Designing a Minibinder for an OmpR/PhoB-Type Domain

How does a small protein grip a surface where arginines lie among nonpolar and aromatic side chains? Charged groups need water or polar partners, while nonpolar ones favor burial, and a binder has to accommodate both. Here that surface belongs to an OmpR/PhoB-type domain-containing protein from Actinomycetes.

Target sequence: MRWPEQAVEVEAYRRRRMPRLLVVAPGARPPASIDPLEDWVRAPVDEKDLQARWETLRARAAPRDPVIDSEGVLHYGGRRLPLAAGEAHLVRLLLDSYRSVVGREELAAKMWPDGTSARRNALDVRVLRTRRRLAPLGLVIRTVWRRGYLLDADSGSDVA

The binder has 68 residues in three helices and starts as: SDVEEFEEAVREYIENGGEDVEEYLEELEEALEELSQDDDPEERRLYRRALRTLRRIMREYRRRRRRQ

A model of the two together, with the target as the first chain:
């Protein structure tokens, strides 16, 4: 977005809390606001600088990490999803290592720590079911071949 | 796909699982049979696919076991 030429459009983005990177005209005063969703570069633009600042802005605009409360309700992106006890337990374990792989044996051992429940064998169906439950929130459970599972966010749907 | 990832997980467990593979497969089948009754047509279709895939794997495993 060009500054100050597109000031009206910039103000619309500000009201919607959308990330915005302003290209300040030579000789123009940059905007004075301290807004974590707004940054600027001066024309003429260095492509590498533009890309780096844009990536930083997008990272700051990302939804806060998902959290699950003591009631088993998952919160992400302003939405709520109550989970069944087994689903909630799995999600808690994956959130403890958010975006990092947790091995299948480690998950099974933590889900059924003393073997009083019958089986680690329920893990793979529970992952399948939980994956389906999380999809509407934009959360994904990824299978990492020969490693295990991780919980991640589907960031590909919000590109402007 | 979700069903393909499920199939890979099941085949990996069989490859690494020992004495309890039959029980593992039977418990997965029971769970998928219940999930195949989902009210949502899209979910029902997915779980039925997963169930067919599992039953194919079960037949393969049981054939190999009989040869041993």
């Amino acid at each position: 977005m060009r500054w100050p030429e597109q000031a009206v459009e910039v103000e619309a983005y500000r009201r919607r809390r959308m990330p915005r990177l302003l290209v300040v005209a030579p000789g123009a005063r940059p905007p004075a606001s301290i807004d974590p969703l707004e940054d600027w570069v001066r024309a003429p633009v260095d492509e590498k600088d533009l890309q780096a600042r844009w990536e930083t802005l997008r990272a700051r605009a990302a939804p806060r990490d998902p959290v699950i409360d003591s009631e088993g309700v998952l919160h992400y992106g302003g939405r709520r999803l109550p989970l069944a006890a087994g689903e909630a337990h799995l999600v808690r374990l994956l959130l403890d290592s958010y975006r990092s792989v947790v091995g299948r044996e480690e998950l099974a051992a933590k889900m059924w720590p003393d073997g009083t429940s019958a089986r680690r064998n329920a893990l793979d169906v529970r992952v399948l079911r939980t994956r389906r439950r999380l999809a509407p929130l934009g959360l994904v459970i990824r299978t990492v071949w020969r490693r295990g599972y991780l919980l991640d966010a589907d960031s590909g749907s919000d590109v402007a | 796909s979700d069903v393909e990832e499920f199939e890979e997980a099941v085949r990996e467990y069989i490859e690494n699982g020992g004495e309890d593979v039959e029980e593992y497969l039977e418990e997965l089948e029971e769970a998928l049979e219940e999930l195949s009754q989902d009210d949502d047509p899209e979910e029902r279709r997915l779980y039925r696919r997963a169930l067919r895939t599992l039953r194919r794997i079960m037949r393969e495993y049981r054939r190999r076991r009989r040869r041993q």

Each variant is made from the best design so far and compared with it. All structures and outcomes reflect a computational model's picture of the interface, and none is a laboratory measurement.

What happens when the binder takes Glu15 to Asp in helix 1 and Tyr24 to Asp in helix 2?

Prediction: a loss, so the starting design stays. Glu15 forms a salt bridge with the target's Arg146, while Tyr24 rests against target Asn121 and hydrogen-bonds to Asp124. Aspartate may be too short for either job, but the variant cannot be placed reliably, so its contacts are unknown.

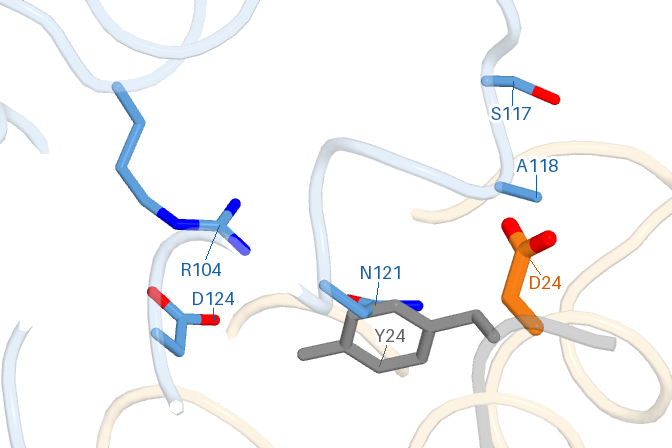
Tyr24 to Asp near target Asn121 and Asp124, with the old side chain gray, the new one orange and target residues blue. Throughout, dashed lines are the polar contacts of just the one model drawn; the text counts only contacts that most of the models share.

What about Tyr24 to Leu with Leu28 to Tyr, which swaps two side chains on binder helix 2?

Prediction: the swap is a loss, with no dependable binding arrangement. Leucine cannot supply Tyr24's hydrogen bond to target Asp124, and tyrosine may be too bulky where Leu28 meets target Val125. Either could be responsible.

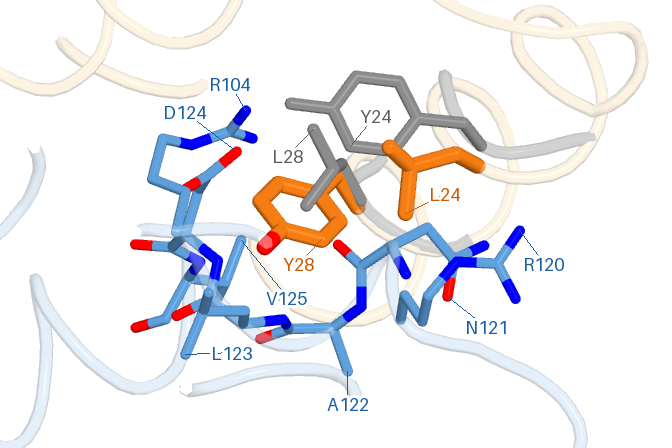
Leu28 to Tyr and Tyr24 to Leu, overlaid on the earlier design's pose near target Asn121, Asp124 and Val125.

How does the binder fare with Tyr13 to Gln in helix 1 and Glu43 to Gln in helix 3?

Prediction: it suffers a loss, and its position becomes uncertain. Tyr13 lies against target Arg104 and hydrogen-bonds to Arg119, while Glu43 pairs with target Arg132. Glutamine offers neither a ring nor a negative charge, both good partners for arginine.

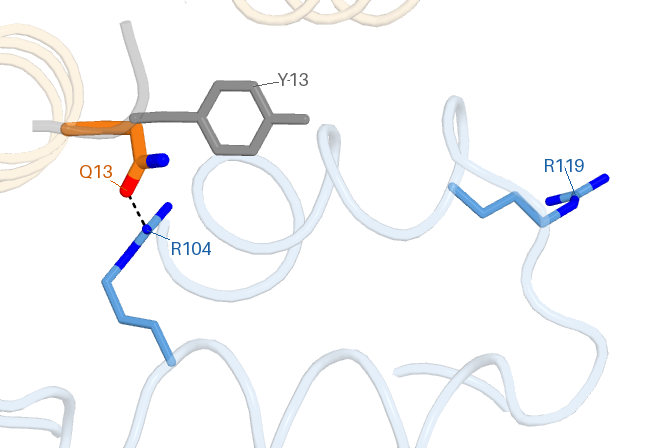
Tyr13 to Gln beside target Arg104 and Arg119.

What comes of Glu12 to Ser and Asn16 to Gln, a turn apart on binder helix 1?

Prediction: a gain, and both changes carry forward. Glu12 only grazes target Arg104 and Arg146, whereas Ser12 sits against target Trp145 and hydrogen-bonds to the backbone of Arg146. Asn16 has no steady partner, but the longer Gln16 reaches Arg146. Binder Arg11 also meets Trp145, although Glu5 loses its salt bridge to target Arg131. A closer fit to the target's loop probably explains the gain, which belongs to the pair.

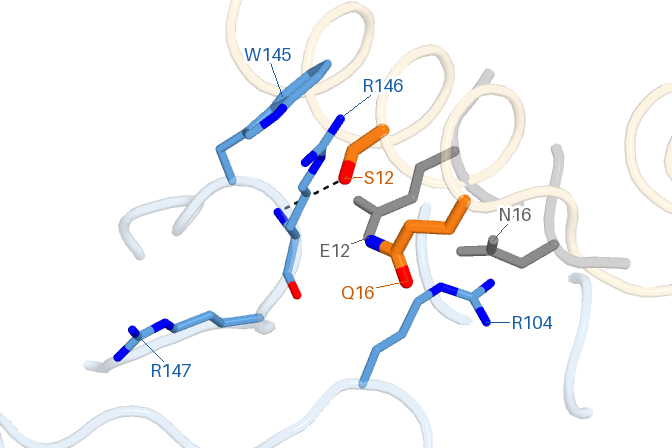
Glu12 to Ser and Asn16 to Gln with target Arg104, Trp145, Arg146 and Arg147.

Where do Gln16 to Asp in binder helix 1 and Glu23 to Thr in helix 2 lead?

Prediction: essentially a tie, and neither is kept. Asp16 stays against target Arg146 and adds a salt bridge, but binder Glu15 loses its own bridge to that arginine, so one may simply replace the other. Position 23 remains marginal, brushing target Asn121, and helix 3 sheds contacts with target Leu128 and Arg132.

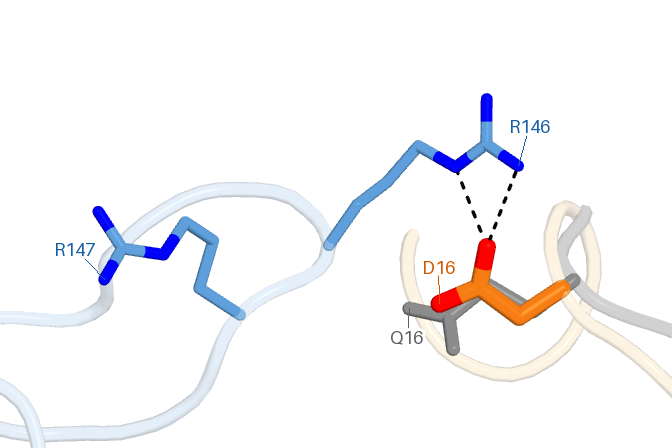
Gln16 to Asp next to target Arg146 and Arg147.

What if the binder takes Glu5 to Arg in helix 1 and Tyr24 to Met in helix 2?

Prediction: a large loss, with no trustworthy placement. Glu5 lies along target Arg131 and hydrogen-bonds to Thr143, including its backbone. An arginine there would bring like charges together, and methionine lacks the hydroxyl that Tyr24 offers target Asp124. Every replacement of Tyr24 has accompanied a loss, though always alongside another change.

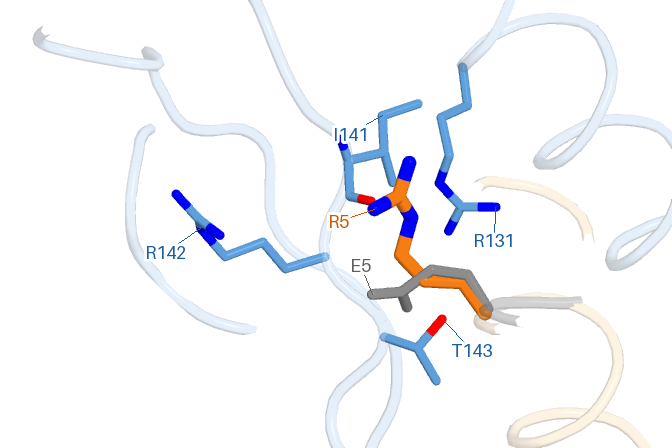
Glu5 to Arg, superimposed on the earlier design's pose near target Arg131, Arg142 and Thr143.

How do Glu8 to Leu in binder helix 1 and Leu35 to Asp in helix 2 work out?

Prediction: the gain is large, and this becomes the best design so far. Leu8 touches the same target residues as Glu8, Thr143 and Trp145, but a nonpolar side chain can cover them without the cost of pulling a charge from water. Asp35 turns a packing contact with target Arg129 into a salt bridge. The gain comes despite lost bridges from binder Glu15 and Glu42 to target Arg146 and Arg132, and this variant alone cannot divide the credit.

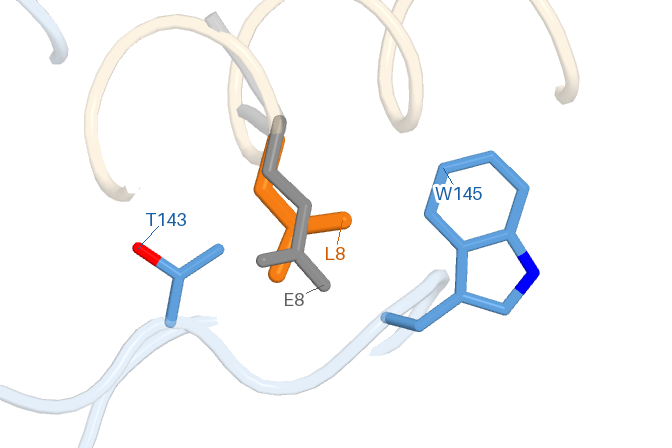
Glu8 to Leu with target Thr143 and Trp145.

What follows from Asp2 to Trp at the start of binder helix 1, together with Glu42 to Gln in helix 3?

Prediction: a large loss follows, and the model cannot settle the binder in place. Asp2 nestles against target Arg131 and Arg132, forming a salt bridge with the latter. Glu42 now has no steady target contact, so suspicion falls on the bulky tryptophan.

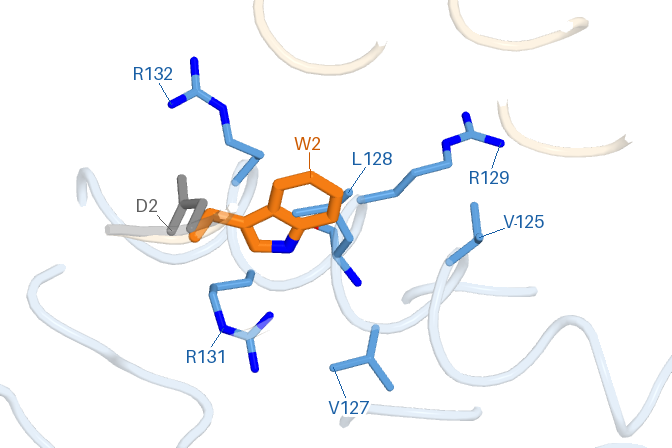
Asp2 to Trp, laid over the earlier design's pose near target Leu128, Arg131 and Arg132.

How does binder helix 3 respond to Glu43 to Asp and Leu46 to Phe?

Prediction: with a loss. Asp43 keeps the salt bridge to target Arg132, and Phe46 reaches target Leu128 while preserving leucine's contact with Arg132. Binder Glu15 regains its bridge to target Arg146. However, binder Asp2 loses its bridge to Arg132, and Phe6 and Leu28 part from target Val125 and Ala122, respectively. The larger ring may nudge the other helices out of position.

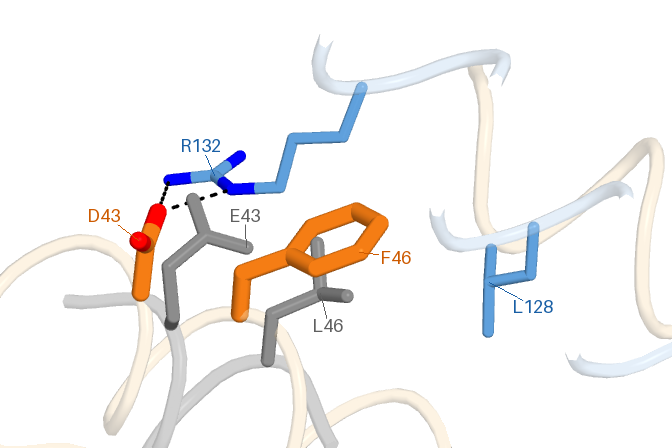
Leu46 to Phe and Glu43 to Asp beside target Leu128 and Arg132.

What do Ala9 to Gly in binder helix 1 and Glu27 to Lys in helix 2 do?

Prediction: they bring a large loss. Ala9's methyl group rests on target Tyr149, which glycine hardly reaches. Glu27 lies against target Ala118 and Asn121, while Lys27 only skims Ala118. Binder Phe6 also leaves target Val125. Thinner packing is a plausible cause, perhaps compounded by glycine loosening the helix and by added positive charge.

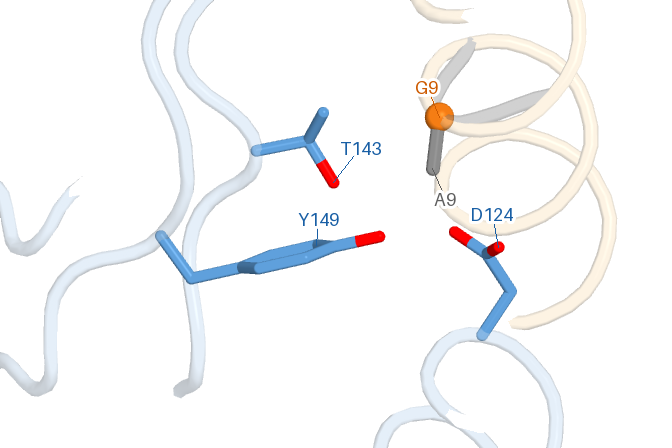
Ala9 to Gly near target Asp124, Thr143 and Tyr149.

What if binder helix 2 reverts, Asp35 to Leu, while helix 3 takes Arg65 to Lys?

Prediction: little difference, so Asp35 and Arg65 stay. Leu35 trades the salt bridge with target Arg129 for packing, and position 65 makes no steady target contact either way. The bridge therefore looks dispensable, which points to Leu8 as the main source of the earlier large gain.

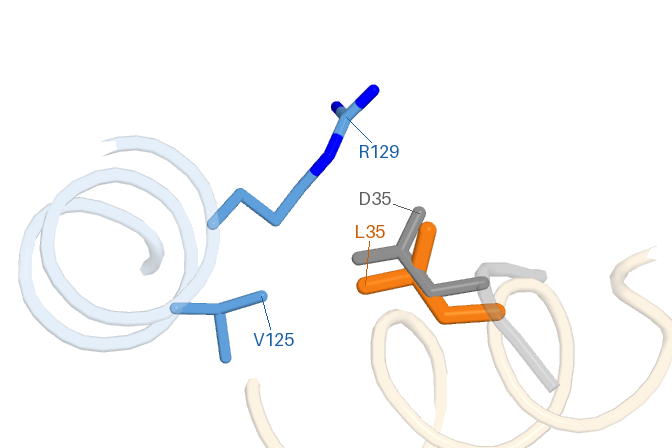
Asp35 to Leu with target Val125 and Arg129.

And what of Leu8 to Glu in binder helix 1, combined with Leu46 to Phe in helix 3?

Prediction: this time the loss is large. Glu8 still touches target Thr143 and Trp145. Phe46 again adds target Leu128, and binder Asp2, Phe6 and Leu28 lose the same contacts as before. The deeper loss than in the other Phe46 variant suggests that nonpolar character matters at position 8, even when the partners are unchanged.

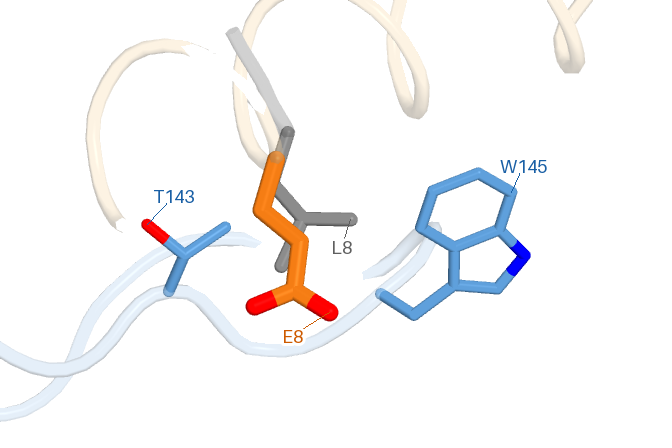
Leu8 to Glu beside target Thr143 and Trp145.

What results from Ala9 to Trp in binder helix 1 and Asp35 to Glu in helix 2?

Prediction: a large loss, leaving no credible model of the complex. Glutamate retains the charge that pairs Asp35 with target Arg129, and that position tolerates even leucine. More likely, tryptophan cannot fit the space that Ala9 fills against target Tyr149.

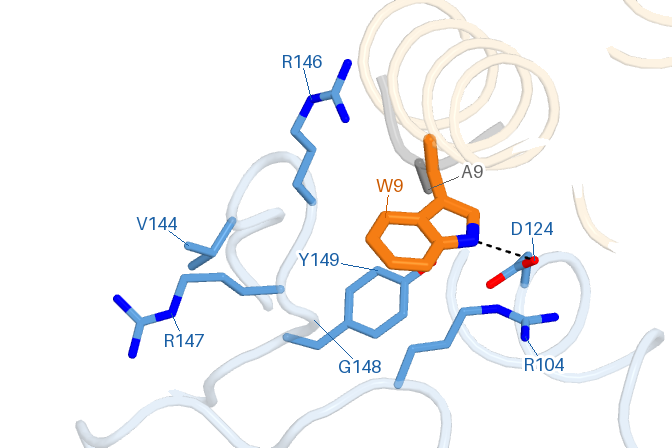
Ala9 to Trp among target Arg104, Asp124 and Tyr149.

How does binder helix 1 fare with Leu8 to Gly and Glu15 to Ala?

Prediction: the pair gives a large loss. Gly8 all but loses leucine's contact with target Thr143 and Trp145. Ala15 no longer packs against target Arg146 as Glu15 does, but it keeps Trp145 and makes a backbone hydrogen bond to Arg146. The missing leucine seems the likelier cause.

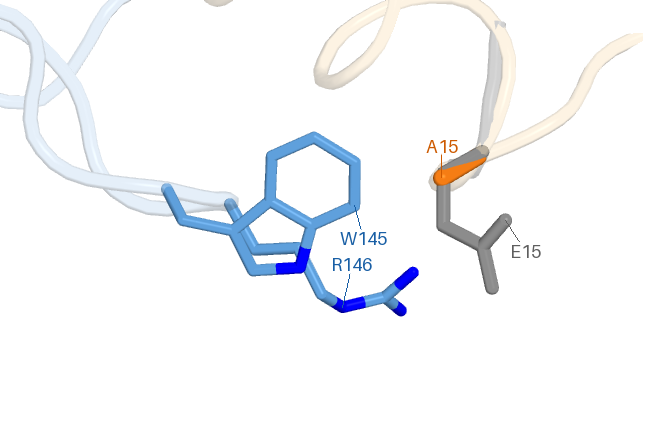
Glu15 to Ala next to target Trp145 and Arg146.

What about Asp2 to Gly in binder helix 1 with Glu43 to Asp in helix 3?

Prediction: the design holds about level, and neither change is adopted. Gly2 gives up aspartate's packing and its bridge to target Arg132, and binder Phe6 leaves target Val125, while Asp43 maintains its own bridge to Arg132. Asp2 thus seems expendable, implicating bulk in the Trp2 variant. Asp43 seems tolerable, implicating Phe46 in their shared loss.

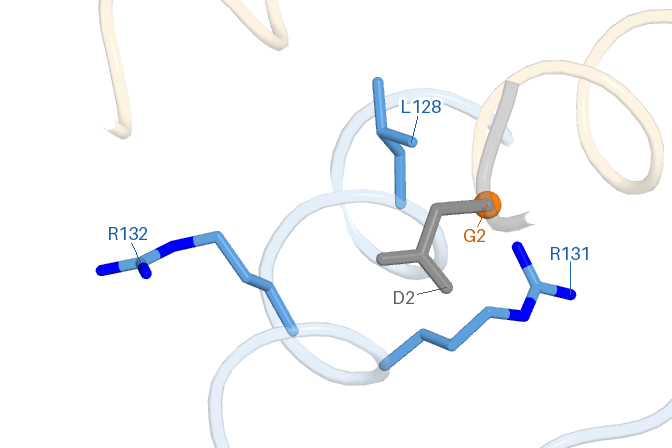
Asp2 to Gly near target Leu128, Arg131 and Arg132.

Where do Ala9 to Phe and Ser12 to Ile, both in binder helix 1, take the design?

Prediction: to a large loss, with the binder's placement unresolved. Phenylalanine probably crowds target Tyr149, where alanine fits. Isoleucine adds branched bulk beside target Trp145 and lacks serine's hydroxyl for bonding to the backbone of Arg146.

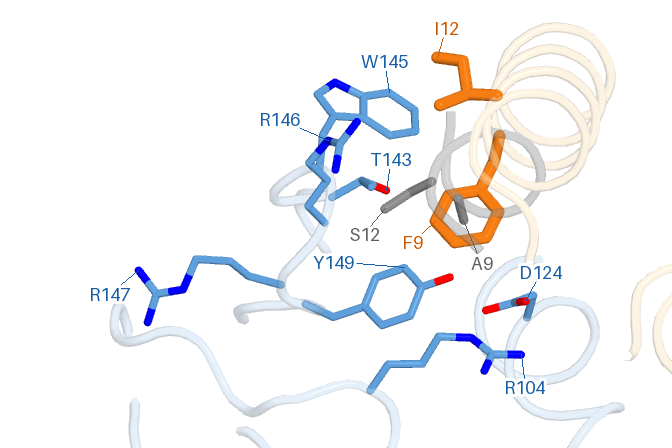
Ala9 to Phe and Ser12 to Ile with target Trp145, Arg146 and Tyr149.

What happens with Gln16 to Glu in binder helix 1 and Ala50 to Asn in helix 3?

Prediction: a large loss results. Glu16 keeps glutamine's contact with target Arg146 and adds a salt bridge, while position 50 only brushes target Leu128 before and after. Binder Glu5 gains target Arg142, but Phe6 slips from target Asp124 and Val125, and Glu27 from target Ala118. Since an acid at position 16 is tolerated in the Asp16 variant, Asn50 may be disturbing the helical bundle, though the local contacts do not explain the result.

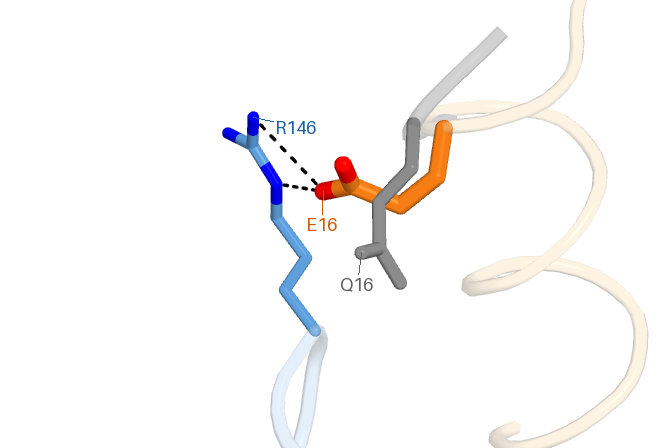
Gln16 to Glu beside target Arg146.

The best design overall carries Glu8 to Leu, Glu12 to Ser, Asn16 to Gln and Leu35 to Asp. It shows a large predicted gain over the start, with a confidently modelled interface.

Final sequence: SDVEEFELAVRSYIEQGGEDVEEYLEELEEALEEDSQDDDPEERRLYRRALRTLRRIMREYRRRRRRQ

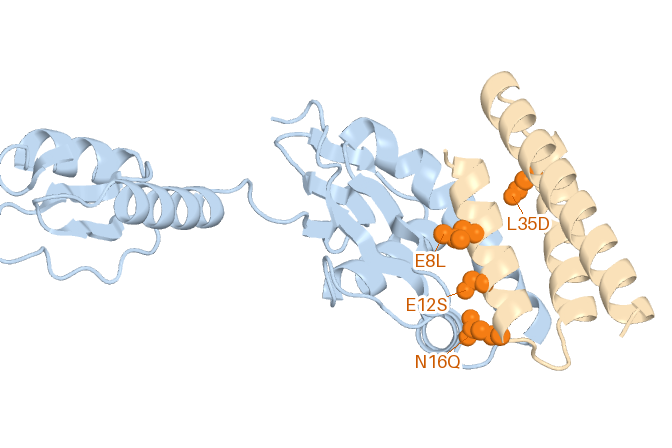
The whole final complex, with the target pale blue, the binder pale orange and side chains that differ from the start as orange spheres.

What, then, does this target want? On binder helix 1, the predictions most clearly favor a nonpolar leucine at position 8, covering target Thr143 and Trp145. They also favor alanine at 9 against target Tyr149, and Ser12 with Gln16 along the target's Trp145 and Arg146 loop.

In the modelled interface, binder Phe6, Leu28, Ala31, Leu32 and Tyr47 cover the nonpolar patch at target Val125 and Leu128. The predictions support keeping Tyr24 for target Asn121 and Asp124, Tyr13 for target Arg104, Glu5 for target Thr143, Glu27 near target Ala118, and an acid at 43 for target Arg132, although that evidence comes from paired changes.

They disfavor glycine at 8 or 9, large rings at 2, 9 or 46, and possibly positive charge at 5 or 27. Despite the target's many arginines, an added salt bridge is no guarantee of better predicted binding, and side chains of suitable size and polarity appear to matter more.